Interviewer: The target is a muconolactone isomerase domain-containing protein: MLFFVRFDVTQPATVPNADLVETWKREAEAAIGAIEAGAVKHLWKVAGQRVVLAVVDLPTPEDLDRALGGLPIIREMGSGVRTEAVPIYEYTTFAEDLMGGVHGP

The starting nanobody, numbered sequentially like the target, is: EVQLVESGGGVVQPGGSLRLSCVASRISVGDSMMAWYRQTPGNQRDWLATIMMDGFKLYADSVKGRFTVSRDNAKNTVYLQMNSLRPEDTALYYCRDHHYGYWGQGTLVTVSS

The predicted pose of the binder on its target:
């Protein structure tokens, strides 16, 4: 099951830049592992912003919640991280359903 | 500094089984994404299996159904159970922590007919 995920990182006023960088280093290492494992299909850093975009492939929404809750940046700076996630699927699947006259949204 | 020590490698016949161990120090295996990799001469390290902090497990297609990753937090150890071994599984096997990015030194598995 595919999800599009957006992470917005806001540095809390009480957190020095150096601590944010150290937390983000651990986050980056976890991200490398998730990419290699195929759980993250695409991962982009938005240039000039503290925003990360991902396409995640996990079996269920519950698995997504568990994976997000385990991320270093969420665990260590959760009040400074806003997460938005939406379920997505292949547009070609949607198009095939349209061509076949399947009743849908 | 984090140390990861693999063990359990050896020589086994095709169709045989081995269990590899990765003992961690100065990191808790329950607080890190832990992974197994292997390397053959002249090639890059290949990802095999990952155990997430919540216990969710992911496998490469080449080993799915034959290999099982697990951990014992009390022993601070990650395991790779390898069943139905094939000659192409001959490699140096590494564990890695995806919290700080440390590697073990590896343990050799040889599958020979």
């Amino acid at each position: 099951m595919l999800f599009f995920v957006r992470f917005d990182v806001t540095q809390p006023a009480t957190v020095p830049n150096a601590d944010l960088v150290e937390t983000w280093k651990r986050e980056a290492e976890a991200a490398i592992g998730a990419i290699e494992a195929g759980a993250v299909k695409h991962l982009w850093k938005v240039a000039g912003q503290r925003v990360v975009l991902a396409v995640v492939d996990l079996p269920t929404p519950e698995d997504l919640d568990r994976a997000l809750g385990g991320l270093p940046i969420i665990r260590e700076m959760g009040s400074g991280v806003r997460t938005e996630a939406v379920p997505i699927y292949e547009y070609t699947t949607f198009a095939e359903d349209l061509m076949g006259g399947v009743h849908g949204p | 500094e984090v140390q990861l020590v693999e063990s359990g490698g050896g020589v086994v016949q095709p169709g045989g089984s081995l269990r590899l161990s990765c003992v961690a120090s100065r990191i808790s295996v329950g607080d890190s994404m832990m992974a197994w990799y292997r390397q053959t001469p002249g090639n890059q390290r290949d990802w095999l299996a990952t155990i997430m902090m919540d216990g969710f497990k992911l496998y490469a297609d080449s080993v799915k159904g034959r290999f099982t990753v697990s951990r014992d937090n009390a022993k601070n150890t990650v395991y790779l159970q390898m069943n139905s071994l094939r000659p192409e599984d001959t490699a140096l096997y590494y564990c890695r922590d995806h919290h700080y990015g440390y590697w073990g030194q590896g343990t050799l598995v040889t599958v020979s007919s």

All structures and binding effects here are computed, not measured.

Is the interaction likely to be reinforced by lysine in place of the binder's Phe56?

Designer: No, likely severely undermined. Phe56, in CDR2, rests against the target's Pro59 and Asp63, and the mutant has no reliable predicted placement. A flexible, charged chain seems a poor substitute for that ring.

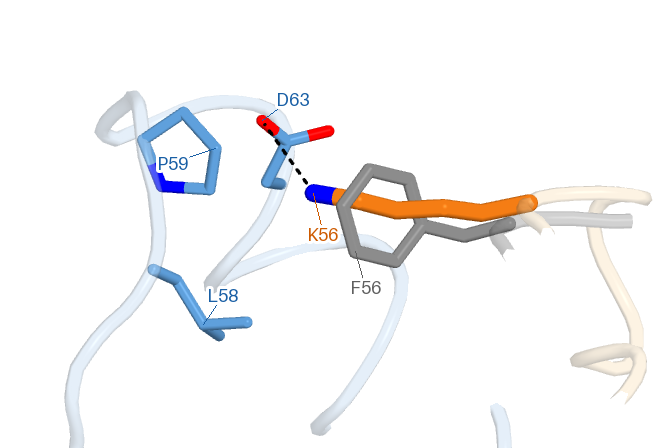
Lysine in place of Phe56 near target Leu58, Pro59 and Asp63, with the old side chain gray, the new orange and the target's residues blue. Throughout, dashed lines are the polar contacts of just the one model drawn; some don't hold up in repeat predictions, and the text doesn't count them.

Interviewer: Is asparagine in place of the binder's Asp31 favourable or unfavourable?

Designer: Neither; it is predicted to be neutral. This CDR1 residue trades a salt bridge with target Arg75 for a glancing contact, suggesting the charge pair contributes little here.

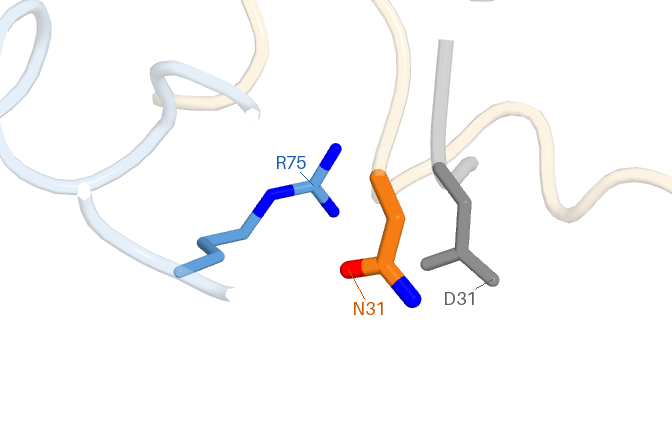
Asparagine in place of Asp31, with target Arg75.

Interviewer: Good or bad for binding: glutamine in place of the binder's Tyr100?

Designer: Very bad, by prediction. Tyr100 in CDR3 lies against target Arg26, and with glutamine no convincing complex emerges. An aromatic face probably suits arginine's flat, charged end better than an amide does.

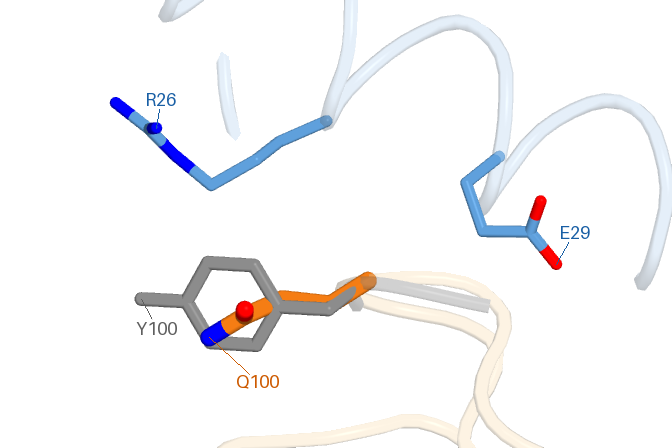
Glutamine in place of Tyr100, laid onto the earlier pose, with target Arg26 and Glu29.

Interviewer: What would you expect from asparagine in place of the binder's His98?

Designer: Expect much weaker binding. This CDR3 histidine hydrogen-bonds to target Glu29, sits against Glu29 and Gly33, and makes a backbone-to-backbone hydrogen bond with Ala30. The mutant's placement is uncertain; perhaps asparagine is too small to preserve that fit.

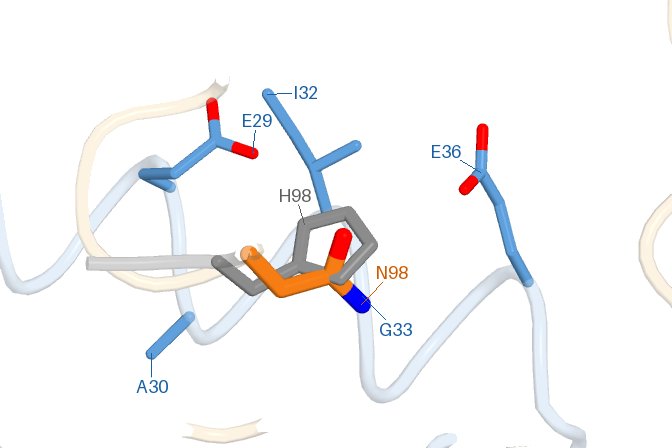
Asparagine in place of His98, laid onto the earlier pose, with target Glu29, Ala30 and Gly33.

Interviewer: Does glutamine in place of the binder's Gly101 beat the running best?

Designer: No, it is predicted to bind far more poorly. Gly101 in CDR3 only grazes target Glu29, yet the mutant finds no dependable pose. The loop may need glycine's small size or flexibility.

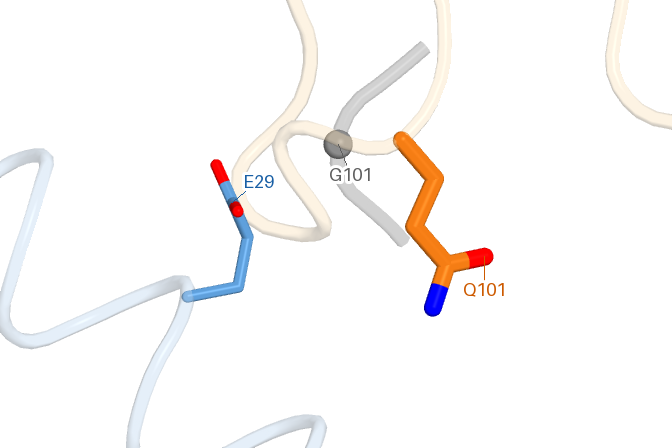
Glutamine in place of Gly101, laid onto the earlier pose, with target Glu29.

Interviewer: Is alanine in place of the binder's Ser32 likely to reinforce the interaction?

Designer: Yes, likely reinforced, and this mutant replaces the starting design as the running best. Neither residue at this CDR1 position touches the target consistently. Binder His98 gains contact with target Ile32 and loses its backbone bond to Ala30, but the contacts don't clearly explain the improvement.

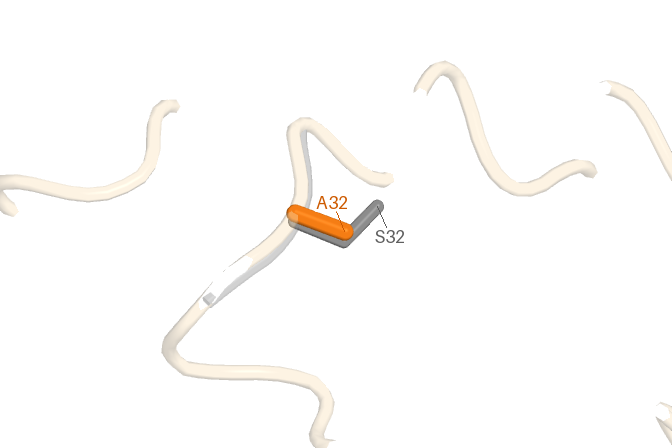
Alanine in place of Ser32, with no target residue close enough to draw.

Interviewer: Is alanine in place of the binder's Tyr100 favourable or unfavourable?

Designer: Strongly unfavourable, as modelled. The ring against target Arg26 is gone, and the binder can't be placed with confidence. As with glutamine, losing the aromatic surface is a plausible cause.

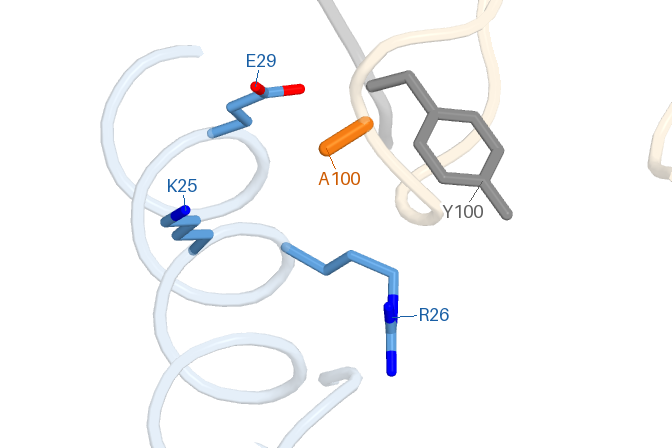
Alanine in place of Tyr100, with target Lys25, Arg26 and Glu29.

Interviewer: Good or bad: tryptophan in place of the binder's Asp54?

Designer: Very good, by prediction, so it joins Ala32 in the running best. In CDR2, aspartate leans on target Arg66; tryptophan spans the target's Leu58, Arg66 and Ala67 and hydrogen-bonds to Asp63. It probably helps by covering more surface and replacing a negative charge near Asp63 with a hydrogen-bond donor. Elsewhere, binder Thr50 reaches target Ala37 and binder His99 reaches target Pro72, while His98 loses its Ile32 contact.

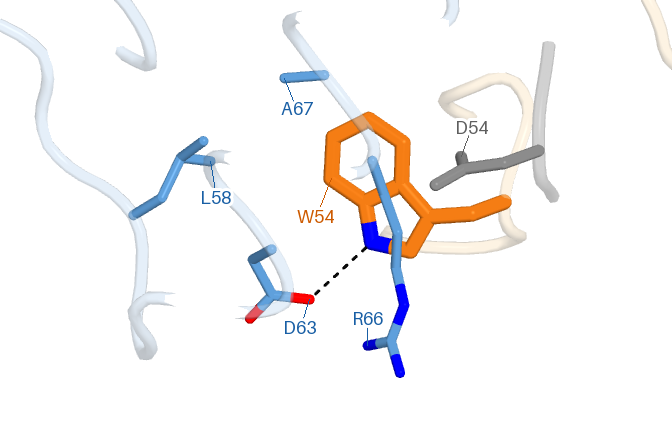
Tryptophan in place of Asp54, with target Leu58, Asp63, Arg66 and Ala67.

Interviewer: What would you expect from lysine in place of the binder's Gly101?

Designer: Expect far weaker binding. Lysine could in principle pair with target Glu29, which glycine just brushes, but no trustworthy pose emerges. Again, space or backbone freedom may be limiting.

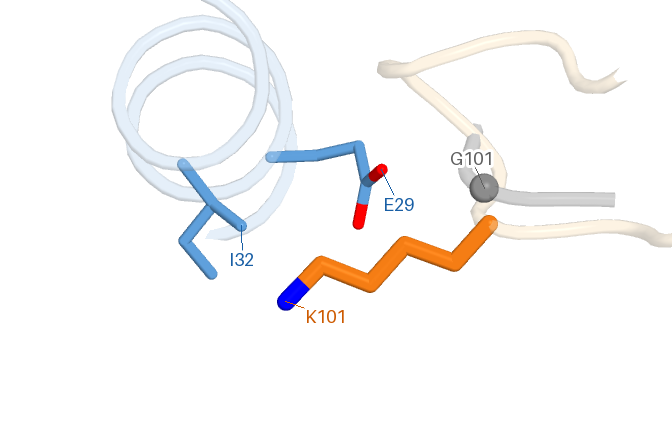
Lysine in place of Gly101, laid onto the earlier pose, with target Glu29 and Ile32.

Interviewer: Does leucine in place of the binder's Phe56 improve on the running best?

Designer: No, they're predicted to be on par, so phenylalanine stays. Its ring now meets target Leu58 and Pro59; leucine keeps only Pro59, and binder Asp31 loses a backbone hydrogen bond to target Arg75. A smaller hydrophobic side chain apparently suffices.

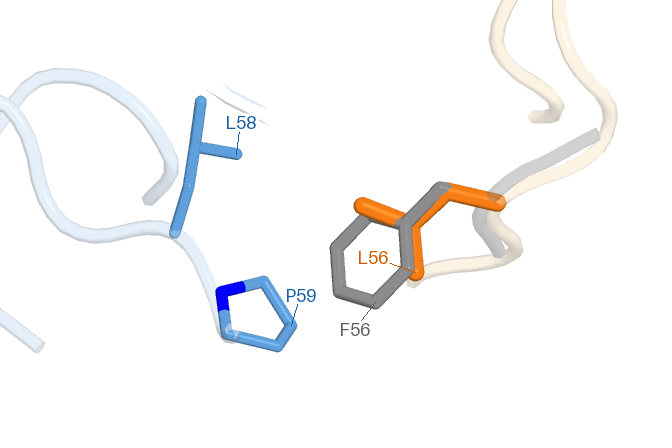
Leucine in place of Phe56, with target Leu58 and Pro59.

Interviewer: Is the interaction likely to be reinforced by two binder swaps together, tyrosine in place of Phe56 and tyrosine in place of His99?

Designer: Yes, likely reinforced, and both enter the running best. Tyr56 keeps the contacts with target Leu58 and Pro59. Tyr99, in CDR3, keeps those with target Arg26 and Pro72 and adds a hydrogen bond to Glu76. That bond may help, but neither swap can be credited alone.

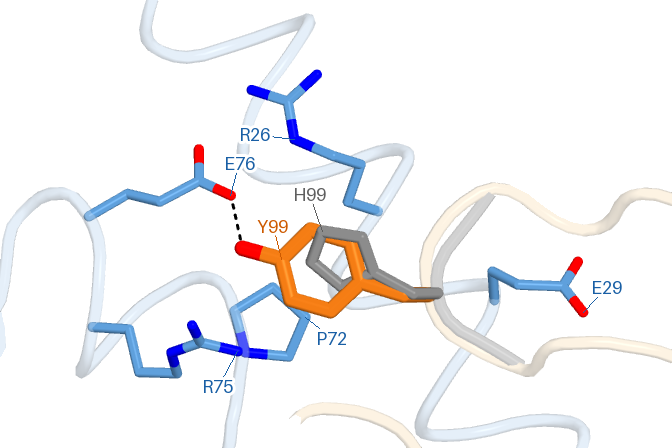
Tyrosine in place of His99, with target Arg26, Pro72 and Glu76.

Interviewer: Favourable or unfavourable: isoleucine in place of the binder's Gly101?

Designer: Unfavourable, by prediction. Where glycine skims target Glu29, isoleucine presses against both Glu29 and Arg26. However, binder Tyr100 loses Arg26, and binder Asp31 loses its salt bridge to target Arg75. The added bulk seems to displace more useful contacts.

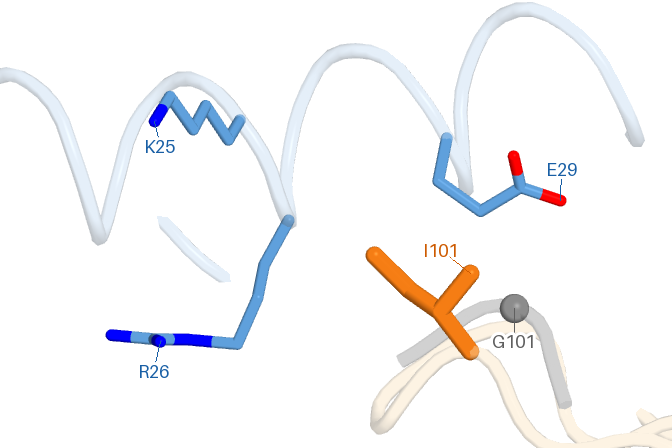
Isoleucine in place of Gly101, with target Lys25, Arg26 and Glu29.

Interviewer: Good or bad: tyrosine in place of the binder's Trp54?

Designer: Neither, as computed, so tryptophan stays. Tyrosine misses target Leu58 but still touches Asp63, Arg66 and Ala67 and hydrogen-bonds to Asp63. Either ring, each bearing a donor, appears to serve.

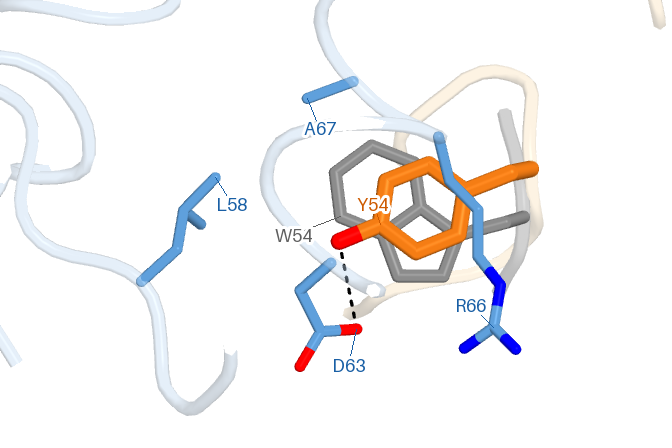
Tyrosine in place of Trp54, with target Leu58, Asp63, Arg66 and Ala67.

Interviewer: What would you expect from valine in place of the binder's own Leu58?

Designer: Expect roughly unchanged binding; leucine is retained. Both side chains reach from CDR2 to target Ala37, whose methyl group probably needs only a modest nonpolar partner.

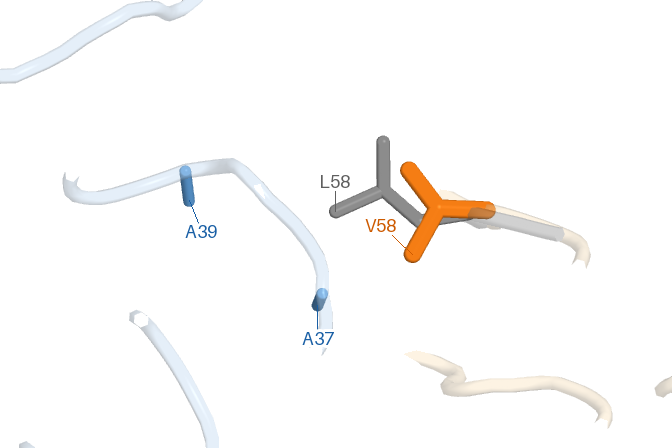
Valine in place of binder Leu58, with target Ala37 and Ala39.

Interviewer: Is the mutant with lysine in place of the binder's Arg96 better than the running best?

Designer: No, they're on par in the predictions, and arginine stays. This CDR3 position keeps its salt bridge to target Glu29, so either positive side chain seems adequate. Binder His98 gains a hydrogen bond to Glu29's backbone, while binder Met33 loses contact with target Gly33.

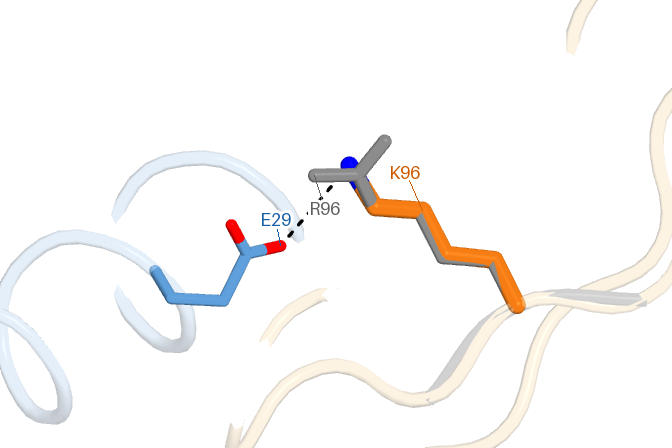
Lysine in place of Arg96, with target Glu29.

Interviewer: Are arginine in place of the binder's Tyr56 and glycine in place of its Tyr99 likely to reinforce the interaction together?

Designer: No, they likely undermine it badly. Arg56 keeps target Pro59 and forms a salt bridge with Asp63, but loses target Leu58. Gly99 gives up target Pro72 and Glu76 and scarcely reaches Arg26 and Glu29. Binder Trp54 also loses the target's Leu58 and Asp63, hydrogen bond included, although binder His98 regains packing with Glu29 and its backbone bond to Ala30. Arginine may compete for Asp63 while glycine leaves a gap, but their effects can't be separated.

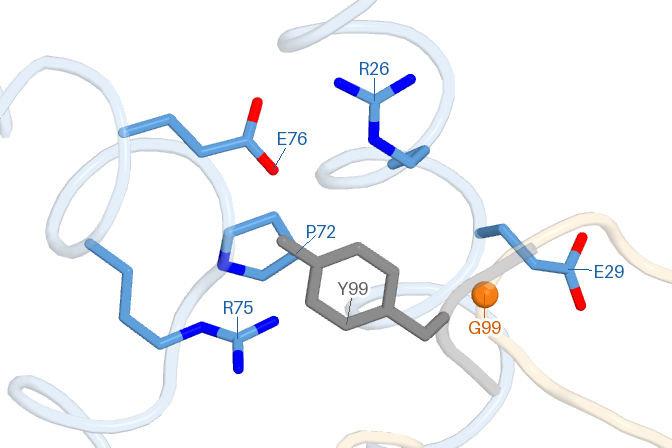
Glycine in place of Tyr99, with target Arg26, Glu29, Pro72 and Glu76.

Interviewer: Which design comes out best overall?

Designer: The one carrying Ala32, Trp54, Tyr56 and Tyr99. It has a confidently modelled interface and is predicted to bind far better than the start: EVQLVESGGGVVQPGGSLRLSCVASRISVGDAMMAWYRQTPGNQRDWLATIMMWGYKLYADSVKGRFTVSRDNAKNTVYLQMNSLRPEDTALYYCRDHYYGYWGQGTLVTVSS

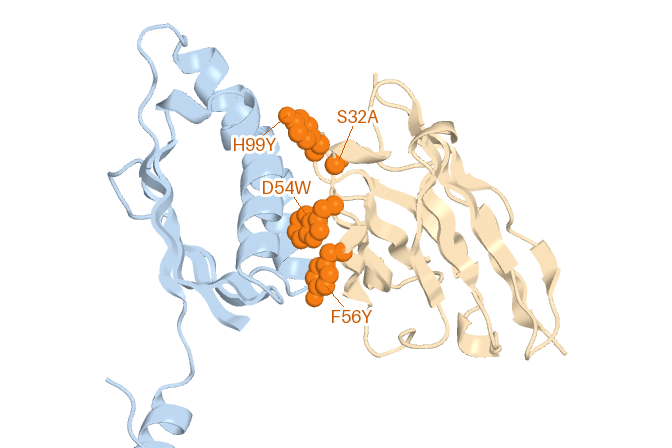
The whole final complex, with the target pale blue, the binder pale orange and side chains that differ from the start as orange spheres.

Interviewer: What does this target want from a binder?

Designer: The predictions favour aromatic side chains across this largely helical site. Binder position 54 suits tryptophan or tyrosine, covering target Arg66 and Ala67 and hydrogen-bonding to Asp63. Position 56 suits an aromatic or leucine against target Pro59. Binder Tyr99 and Tyr100 both meet target Arg26, with Tyr99 also reaching Pro72 and Glu76.

Around target Glu29, they favour a binder with histidine at 98, glycine at 101 and either arginine or lysine at 96. Alanine is preferred to serine at binder position 32, while asparagine at 31 and valine at 58 are tolerated.

They argue against removing the ring at 100, shrinking His98 to asparagine, adding bulk at 101 and, probably, putting a positive charge at 56.